# Editing a minibinder against a YkgJ family cysteine cluster protein

The surface covered by this binder is made mostly of loops, with a stretch of helix alongside. It offers a tyrosine, a proline and an alanine to pack against, along with several acidic side chains and a lysine. It belongs to a YkgJ family cysteine cluster protein from Betaproteobacteria, and the sequence here may be a single domain of that protein.

Target sequence: MPFEHCKVCRKCCHIDEGYPALEIPLLAPEKKQWTRLVIESQCTFLGHEGCSLGDNKPFACEQYPLSFDPKQERYYFDAECPLYEQYQRDLAIDGSDAQIHFLRVRERISNLKKQNNRFLQRNFKLDQAYFDLLDLHVPSKLI

The binder has 73 residues and meets the target with two helices.

Starting binder: NNDDELEEAIRETLKWMEIHYNAYMIVMNRLEEAEQGGSGESAAAIERDREKAARHARRFERFYRRLMELLAA

Predicted structure:
């Protein structure tokens, strides 16, 4: 949950009734801390102040609300996250929370493209199944 | 090979369409019970369920469109 609003919204950590449990994809270093991380209805790490994992979040959670298609090399945004319009506007503003978040995720994705592209493919496939994804227009200075 | 990838994509799309449809039906059945006066659910709870049903229907439609694209390939 990268923004103050996320403490109130909390949508990224819930699974609606009738859906299969969401198994969060984990990188090898992350598996040292969790054997599996599964959300059946509400994530067990979601506290009153947001995600209790803080900086120890798995990559899949840290990237939210972004999703990355490694085949098309395009970024998407979860349509159900209410911050889409603000995030889209703020990407163009140097030092904004959105820009800082995007650049952090981009750097991690850049490394994963070299080291574990299969993880990026699996992660995007899961994102497509659970989220309605909107196109994100990334300013050219951030590419 | 490409035929195997297409068949897997179709199968997975159908699986998710069924998942979204079943989730939609769960909520619609609950709404029907509430309208018959059975549960005593609040107006707010009913409205939240209507919003959930709409979301599940939109997800179903998205996967239906994806299926149509795969079949046209």
């Amino acid at each position: 949950m990268p923004f103050e609003h996320c403490k109130v919204c909390r949508k990224c950590c819930h699974i609606d009734e009738g859906y299969p449990a969401l198994e969060i994809p984990l990188l090898a270093p992350e598996k040292k801390q969790w054997t599996r991380l599964v959300i059946e209805s509400q994530c067990t790490f979601l506290g009153h102040e947001g995600c209790s994992l803080g900086d120890n979040k798995p990559f899949a959670c840290e990237q939210y609300p972004l999703s990355f298609d490694p085949k098309q090399e395009r970024y998407y945004f979860d349509a159900e996250c209410p911050l889409y319009e603000q995030y889209q506007r703020d990407l163009a503003i140097d030092g904004s929370d959105a820009q800082i978040h995007f650049l952090r995720v981009r750097e991690r994705i850049s490394n994963l493209k070299k080291q574990n592209n299969r993880f990026l493919q699996r992660n995007f496939k899961l994102d497509q199944a659970y989220f309605d994804l909107l196109d994100l227009h990334v300013p050219s200075k951030l590419i | 090979n490409n035929d195997d990838e297409l068949e897997e994509a179709i199968r997975e799309t159908l699986k998710w369409m069924e998942i979204h449809y079943n989730a939609y039906m769960i909520v619609m059945n609950r709404l029907e019970e509430a309208e018959q006066g059975g549960s005593g659910e609040s107006a707010a709870a009913i409205e939240r369920d209507r919003e959930k049903a709409a979301r599940h229907a939109r997800r179903f439609e998205r996967f239906y469109r994806r299926l149509m694209e795969l079949l046209a390939a």

All structures and effects on binding described here are computed predictions, and none has been measured in an experiment. Each mutant is made by editing the binder in the best design so far, and is compared with that design.

## Leucine in place of Ala23

How does the first helix respond to a larger hydrophobic side chain here?

Prediction: The mutant ranks lower. Ala23 rests against the target's Tyr19, while the leucine version cannot be placed on the target with confidence. The space beside the ring may be too tight for leucine.

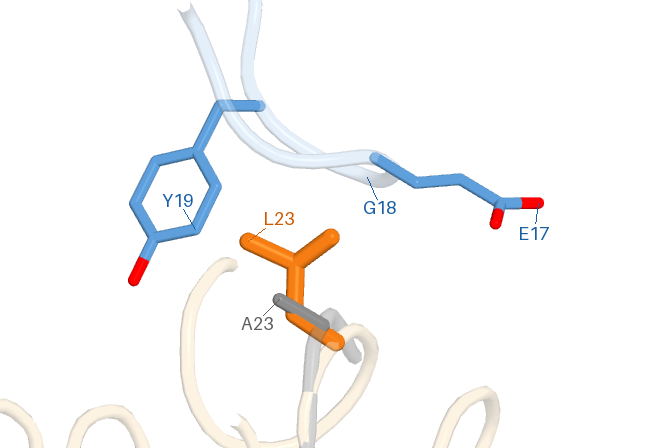
Leucine (orange) in place of Ala23 (gray), laid onto the earlier design's pose, with the target's Glu17, Gly18 and Tyr19 in blue. Dashes in these pictures mark polar contacts in a single prediction; a bond that most other predictions lack is treated as absent in the text.

## Arginine in place of Lys15

Does exchanging one positive side chain for another matter at this first-helix position?

Prediction: The ranking is about the same, and lysine stays. Lys15 has no steady contact with the target, and arginine only grazes the target's Pro20. The binder's Glu12 stops packing against the target's Lys125, at no evident cost.

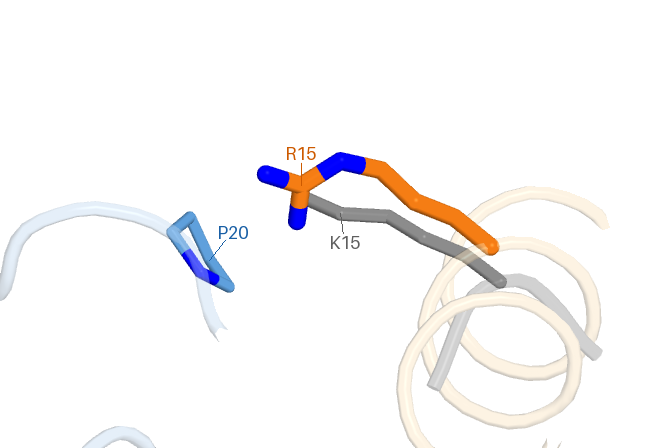
Arginine in place of Lys15, with the target's Pro20.

## Valine in place of Trp16

What follows when a large aromatic residue in the first helix becomes a small branched one?

Prediction: Valine ranks lower. Tryptophan lies across the target's Tyr19, Pro20, Ala129 and Tyr130, and without it no reliable arrangement of the complex emerges. Valine is probably too small to span both the loop and the helix.

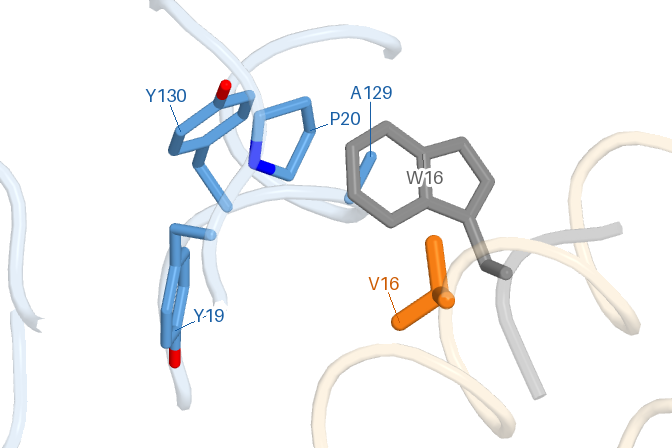
Valine in place of Trp16, with the target's Tyr19, Pro20, Ala129 and Tyr130.

## Aspartate in place of Arg30

What does reversing this charge on the first helix do?

Prediction: The reversal ranks lower. Arg30 forms a salt bridge with the target's Glu17, whereas the mutant's position is uncertain. Aspartate cannot make that pair and may repel the glutamate.

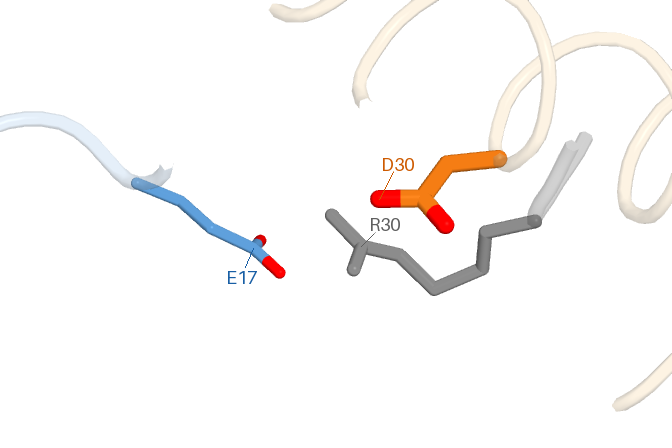
Aspartate in place of Arg30, with the target's Glu17.

## Histidine in place of Arg55

How does an imidazole ring compare with arginine on the second helix?

Prediction: It ranks lower. Arg55 makes salt bridges to the target's Asp16 and Glu80 and also packs against Glu80. The mutant has no dependable placement, perhaps because histidine, shorter and mostly neutral, is a poor partner for two acids.

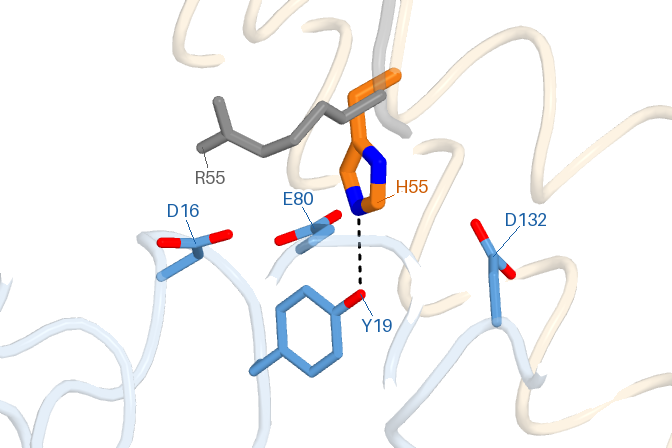
Histidine in place of Arg55, with the target's Asp16, Tyr19, Glu80 and Asp132.

## Methionine in place of Arg55

What about a long, flexible, uncharged side chain at the same position?

Prediction: This mutant also ranks lower, and how it sits on the target is unresolved. Methionine could imitate arginine's packing but not its salt bridges, which suggests that the charge matters.

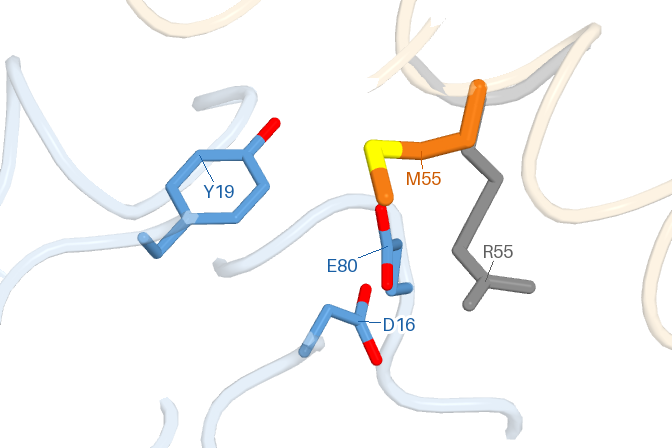
Methionine in place of Arg55, laid onto the earlier design's pose, with the target's Asp16, Tyr19 and Glu80.

## Histidine in place of Glu12

What happens when this first-helix acid becomes a mostly neutral ring?

Prediction: The design holds about level, and glutamate stays. Glu12 both packs against the target's Lys125 and forms a salt bridge with it. Histidine keeps only the packing, so the bridge appears dispensable.

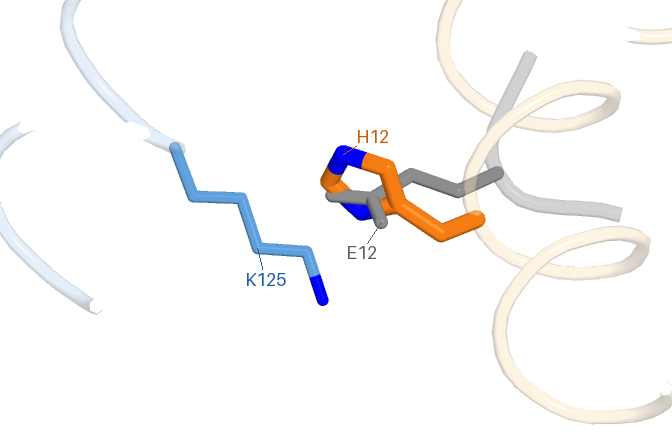
Histidine in place of Glu12, with the target's Lys125.

## Lysine in place of Glu12

How does a positive charge fare there?

Prediction: Lysine ranks lower, and the complex can no longer be modelled confidently. Since histidine gives up the salt bridge harmlessly, the likelier cause is repulsion from the target's Lys125.

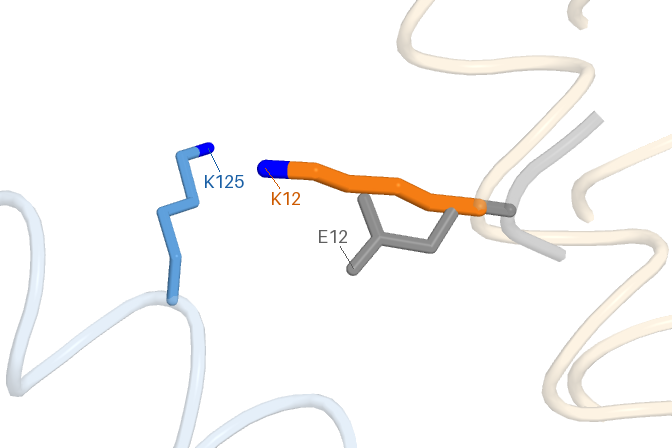
Lysine in place of Glu12, with the target's Lys125.

## Lysine in place of Arg55

What comes of trading this second-helix guanidinium group for an amine?

Prediction: The mutant ranks higher and becomes the best design so far. Lysine keeps the bridges to the target's Asp16 and Glu80 and adds packing against Tyr19, although it lies near the target's positive Lys11. A compact positive group may fit these acids better.

Other contacts shift too. At the target's Glu17, the binder's Lys52 gains a salt bridge, its His56 gains a hydrogen bond to the backbone, and its Asp49 brings a like charge close. The binder's Glu12 and Ile19 lose touch with the target's Lys125 and Tyr19, respectively. No single contact clearly accounts for the gain.

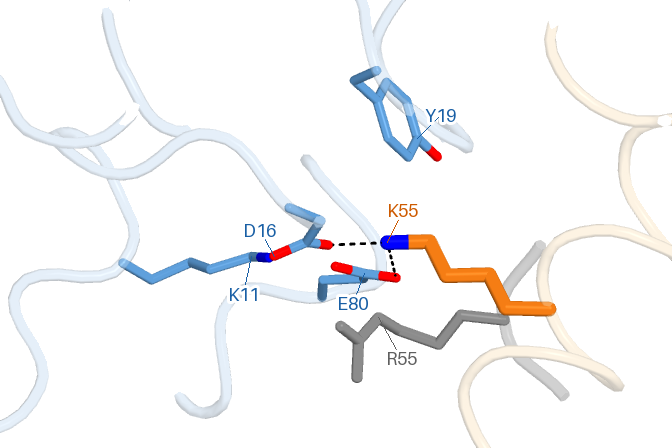
Lysine in place of Arg55, with the target's Lys11, Asp16, Tyr19 and Glu80.

## Methionine in place of Arg59

What is the effect of removing a charge one turn farther along the second helix?

Prediction: This design ranks far higher, and the edit is carried forward. Arg59 hydrogen-bonds to the target's Tyr19 and the backbone of Ala129, packs against Tyr19 and Asp132, and forms a salt bridge with Asp132. Methionine simply packs against the target's Phe131 and Asp132.

Meanwhile, the binder's Ile19 regains its packing and His20 its hydrogen bond with the target's Tyr19, and the binder's Glu12 recovers its salt bridge. Its Asp49 no longer crowds the target's Glu17, though its Trp16 and Ala23 lose some packing. A nonpolar side chain may suit this spot and let its neighbours settle better.

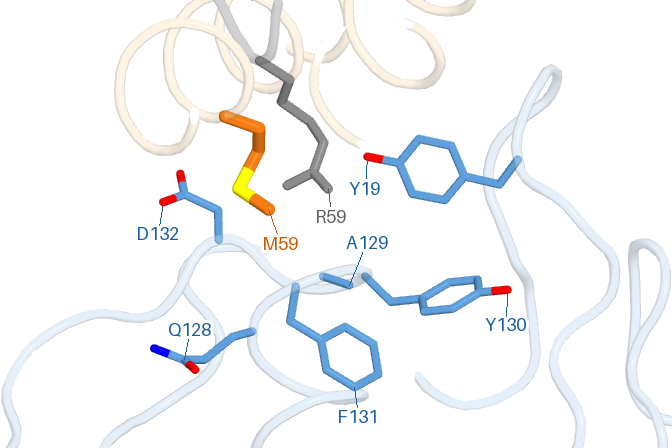
Methionine in place of Arg59, with the target's Tyr19 and Gln128 through Asp132.

## Tryptophan in place of Phe63

Does a larger aromatic group on the second helix change anything?

Prediction: The rank hardly moves, so phenylalanine remains. Either ring lies against the target's Ala129, and the larger one finds no new partner. The binder's Lys55 adds packing against the target's Asp132, without clear benefit.

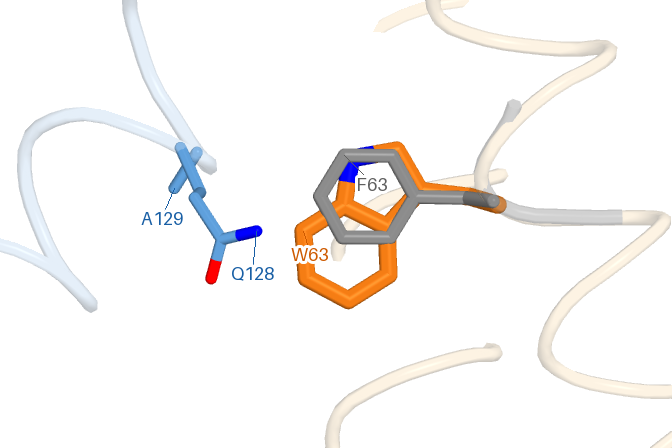
Tryptophan in place of Phe63, with the target's Gln128 and Ala129.

## Valine in place of Arg30

How does a short nonpolar residue do at this first-helix site?

Prediction: It ranks lower. The salt bridge to the target's Glu17 disappears, and valine makes no lasting contact instead. Together with the aspartate result, this suggests a need for a long, positive side chain.

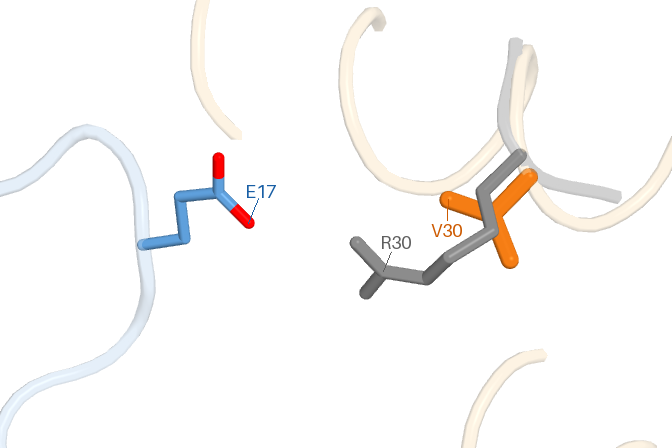
Valine in place of Arg30, with the target's Glu17.

## Arginine in place of Lys52

What happens when this second-helix residue keeps its charge but changes shape?

Prediction: The mutant ranks far lower. Lys52 packs against the target's Asp16 and bridges both Asp16 and Glu80. Arginine keeps only the Asp16 bridge and comes close to the target's Lys11.

The binder's Lys55 and His56 also lose contacts with the target's Asp16, though Lys55 gains a hydrogen bond to the target's Tyr19. The binder's Trp16 exchanges the target's Pro20 for Leu126. The bulkier group seems to disturb a closely fitted network of charges.

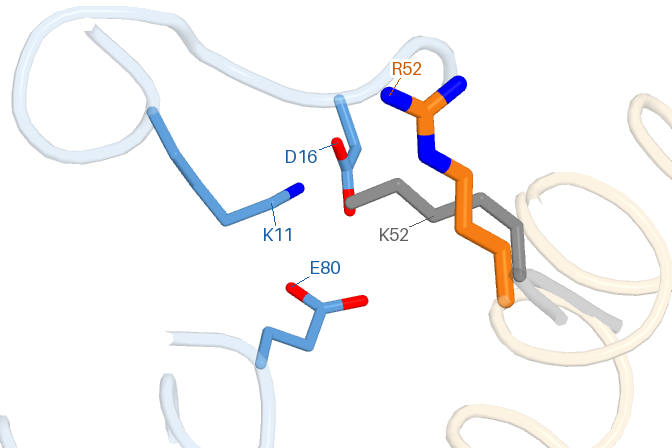
Arginine in place of Lys52, with the target's Lys11, Asp16 and Glu80.

## Tryptophan in place of Glu12

Where does a large aromatic residue at this first-helix position leave the design?

Prediction: Tryptophan ranks higher and joins the best design so far. Packing against the target's Lys125 replaces the salt bridge to it, and the binder's Phe63 gains contact with the target's Gln128. The broad indole may cover the lysine's hydrocarbon stem better than histidine's small ring can.

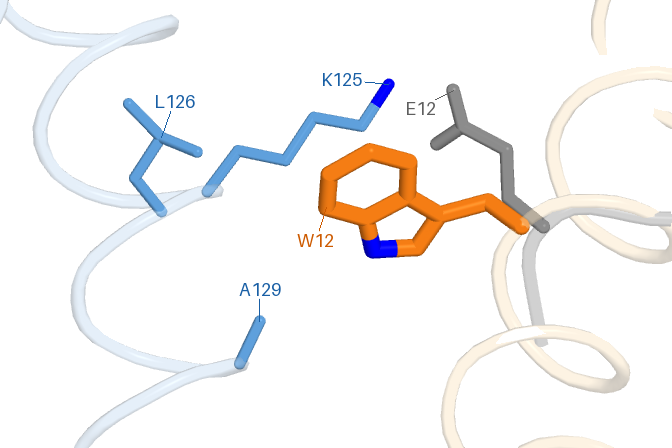
Tryptophan in place of Glu12, with the target's Lys125, Leu126 and Ala129.

## Arginine in place of Lys52, with Trp12 present

How does this edit fare now that the binder carries Trp12?

Prediction: Again it ranks lower. Arginine retains the bridge to the target's Asp16 but loses the packing there and the bridge to Glu80. The binder's His56 gains a hydrogen bond to the target's Asp16, while its His20 and Ala23 lose contacts with the target's Tyr19, and its Lys55 loses a hydrogen bond to the target's Tyr130 backbone. The missing Glu80 bridge, common to both arginine mutants, is a plausible cause.

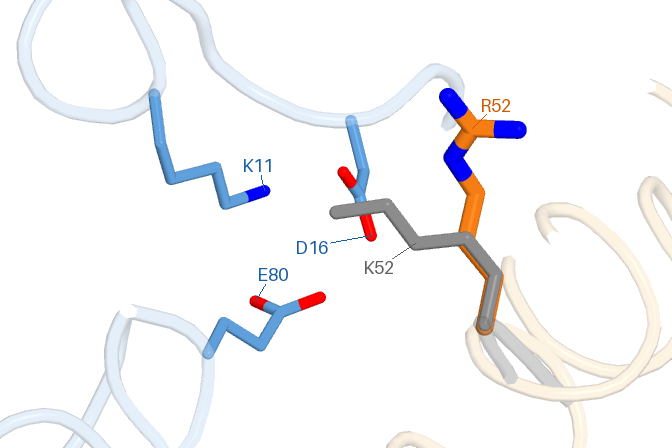
Arginine in place of Lys52, with the target's Lys11, Asp16 and Glu80.

## Asparagine in place of His20

How does a small amide compare with histidine midway along the first helix?

Prediction: The two rank about equally, and histidine stays. Asparagine preserves the packing and hydrogen bond with the target's Tyr19, but not the bond to the backbone of Ala129. The binder's Trp16 gains contact with that tyrosine, while its His56 loses a hydrogen bond to it and its Phe63 loses its packing. The contacts do not explain why these losses cost so little.

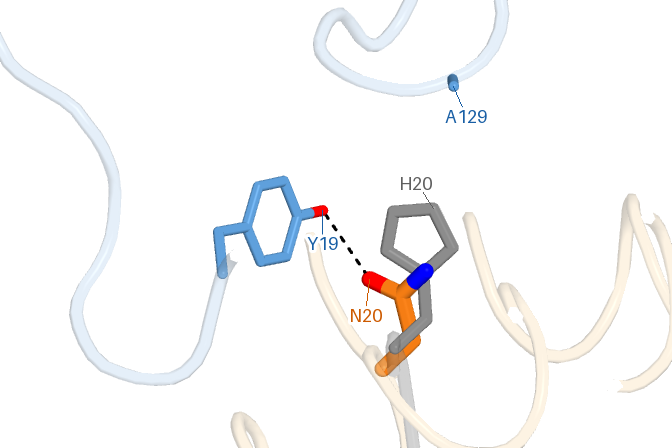
Asparagine in place of His20, with the target's Tyr19 and Ala129.

## Glutamate in place of Arg65

What does a charge reversal late in the second helix do?

Prediction: The ranking is essentially unchanged, and arginine is retained. Neither side chain has a steady contact with the target, which probably explains the indifference.

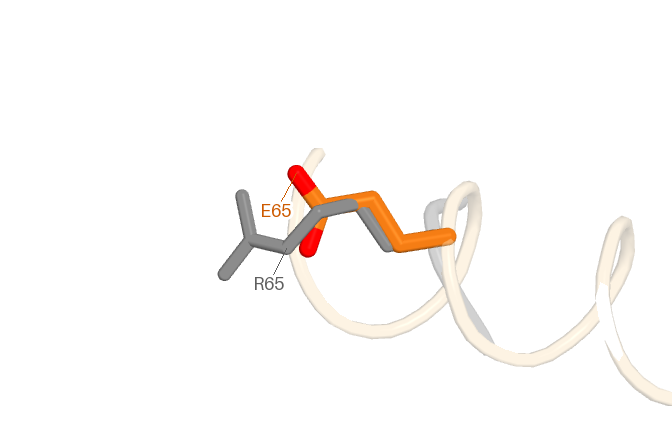
Glutamate in place of Arg65, with no target residue near enough to be drawn.

## Glutamate in place of Lys52

And what does a charge reversal earlier in that helix do?

Prediction: Glutamate ranks lower. It still packs against the target's Asp16, but lysine's bridges to Asp16 and Glu80 give way to a close, probably repulsive, approach to Asp16. The binder's Phe63 also loses contact with the target's Gln128.

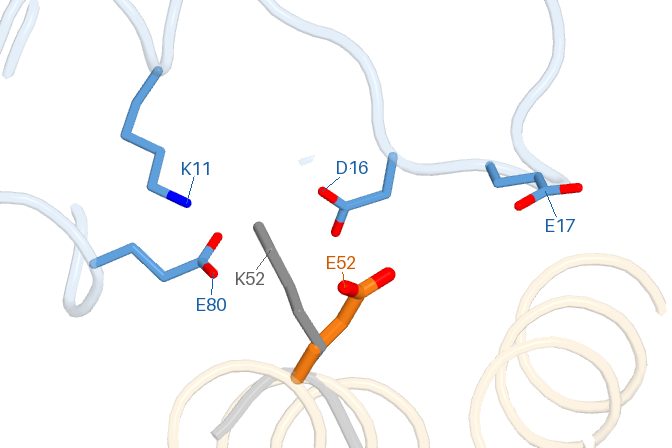
Glutamate in place of Lys52, with the target's Lys11, Asp16, Glu17 and Glu80.

## The design and its interface

The best design overall carries lysine in place of Arg55, methionine in place of Arg59 and tryptophan in place of Glu12. It ranks far higher than the start, and its interface is predicted with confidence.

Final binder: NNDDELEEAIRWTLKWMEIHYNAYMIVMNRLEEAEQGGSGESAAAIERDREKAAKHARMFERFYRRLMELLAA

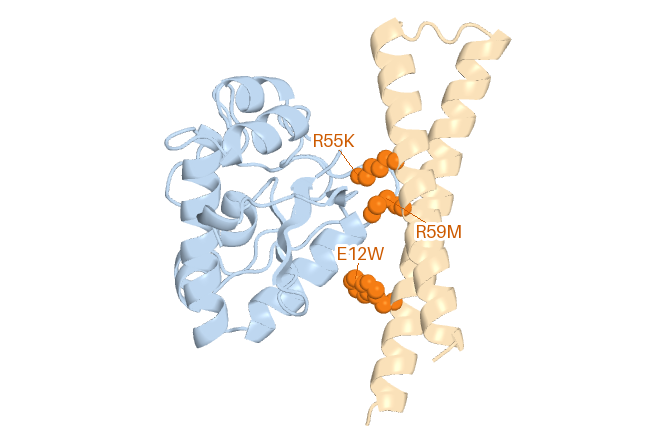
The whole final complex, with the target pale blue, the binder pale orange and the side chains that differ from the start as orange spheres.

The predictions favor positive side chains facing the target's acids: arginine at binder position 30 for Glu17, and lysines at 52 and 55 for Asp16 and Glu80. The binder's Arg58 and Arg62 pair with the target's Asp132, though no mutant tests them.

Elsewhere they favor nonpolar packing, with tryptophan at binder position 16 over the target's Pro20, Ala129 and Tyr130, methionine at 59 against Phe131 and Asp132, and tryptophan at 12 along Lys125. Beside the target's Tyr19, they favor a small residue at binder position 23 and accept histidine or asparagine as a hydrogen-bonding partner at 20. Phenylalanine and tryptophan serve about equally at 63.

The binder edits they disfavor are shrinking Trp16, enlarging Ala23, putting a positive charge at 12, removing or reversing the charge at 30, 52 or 55, and treating arginine as interchangeable with lysine at 52 or 55.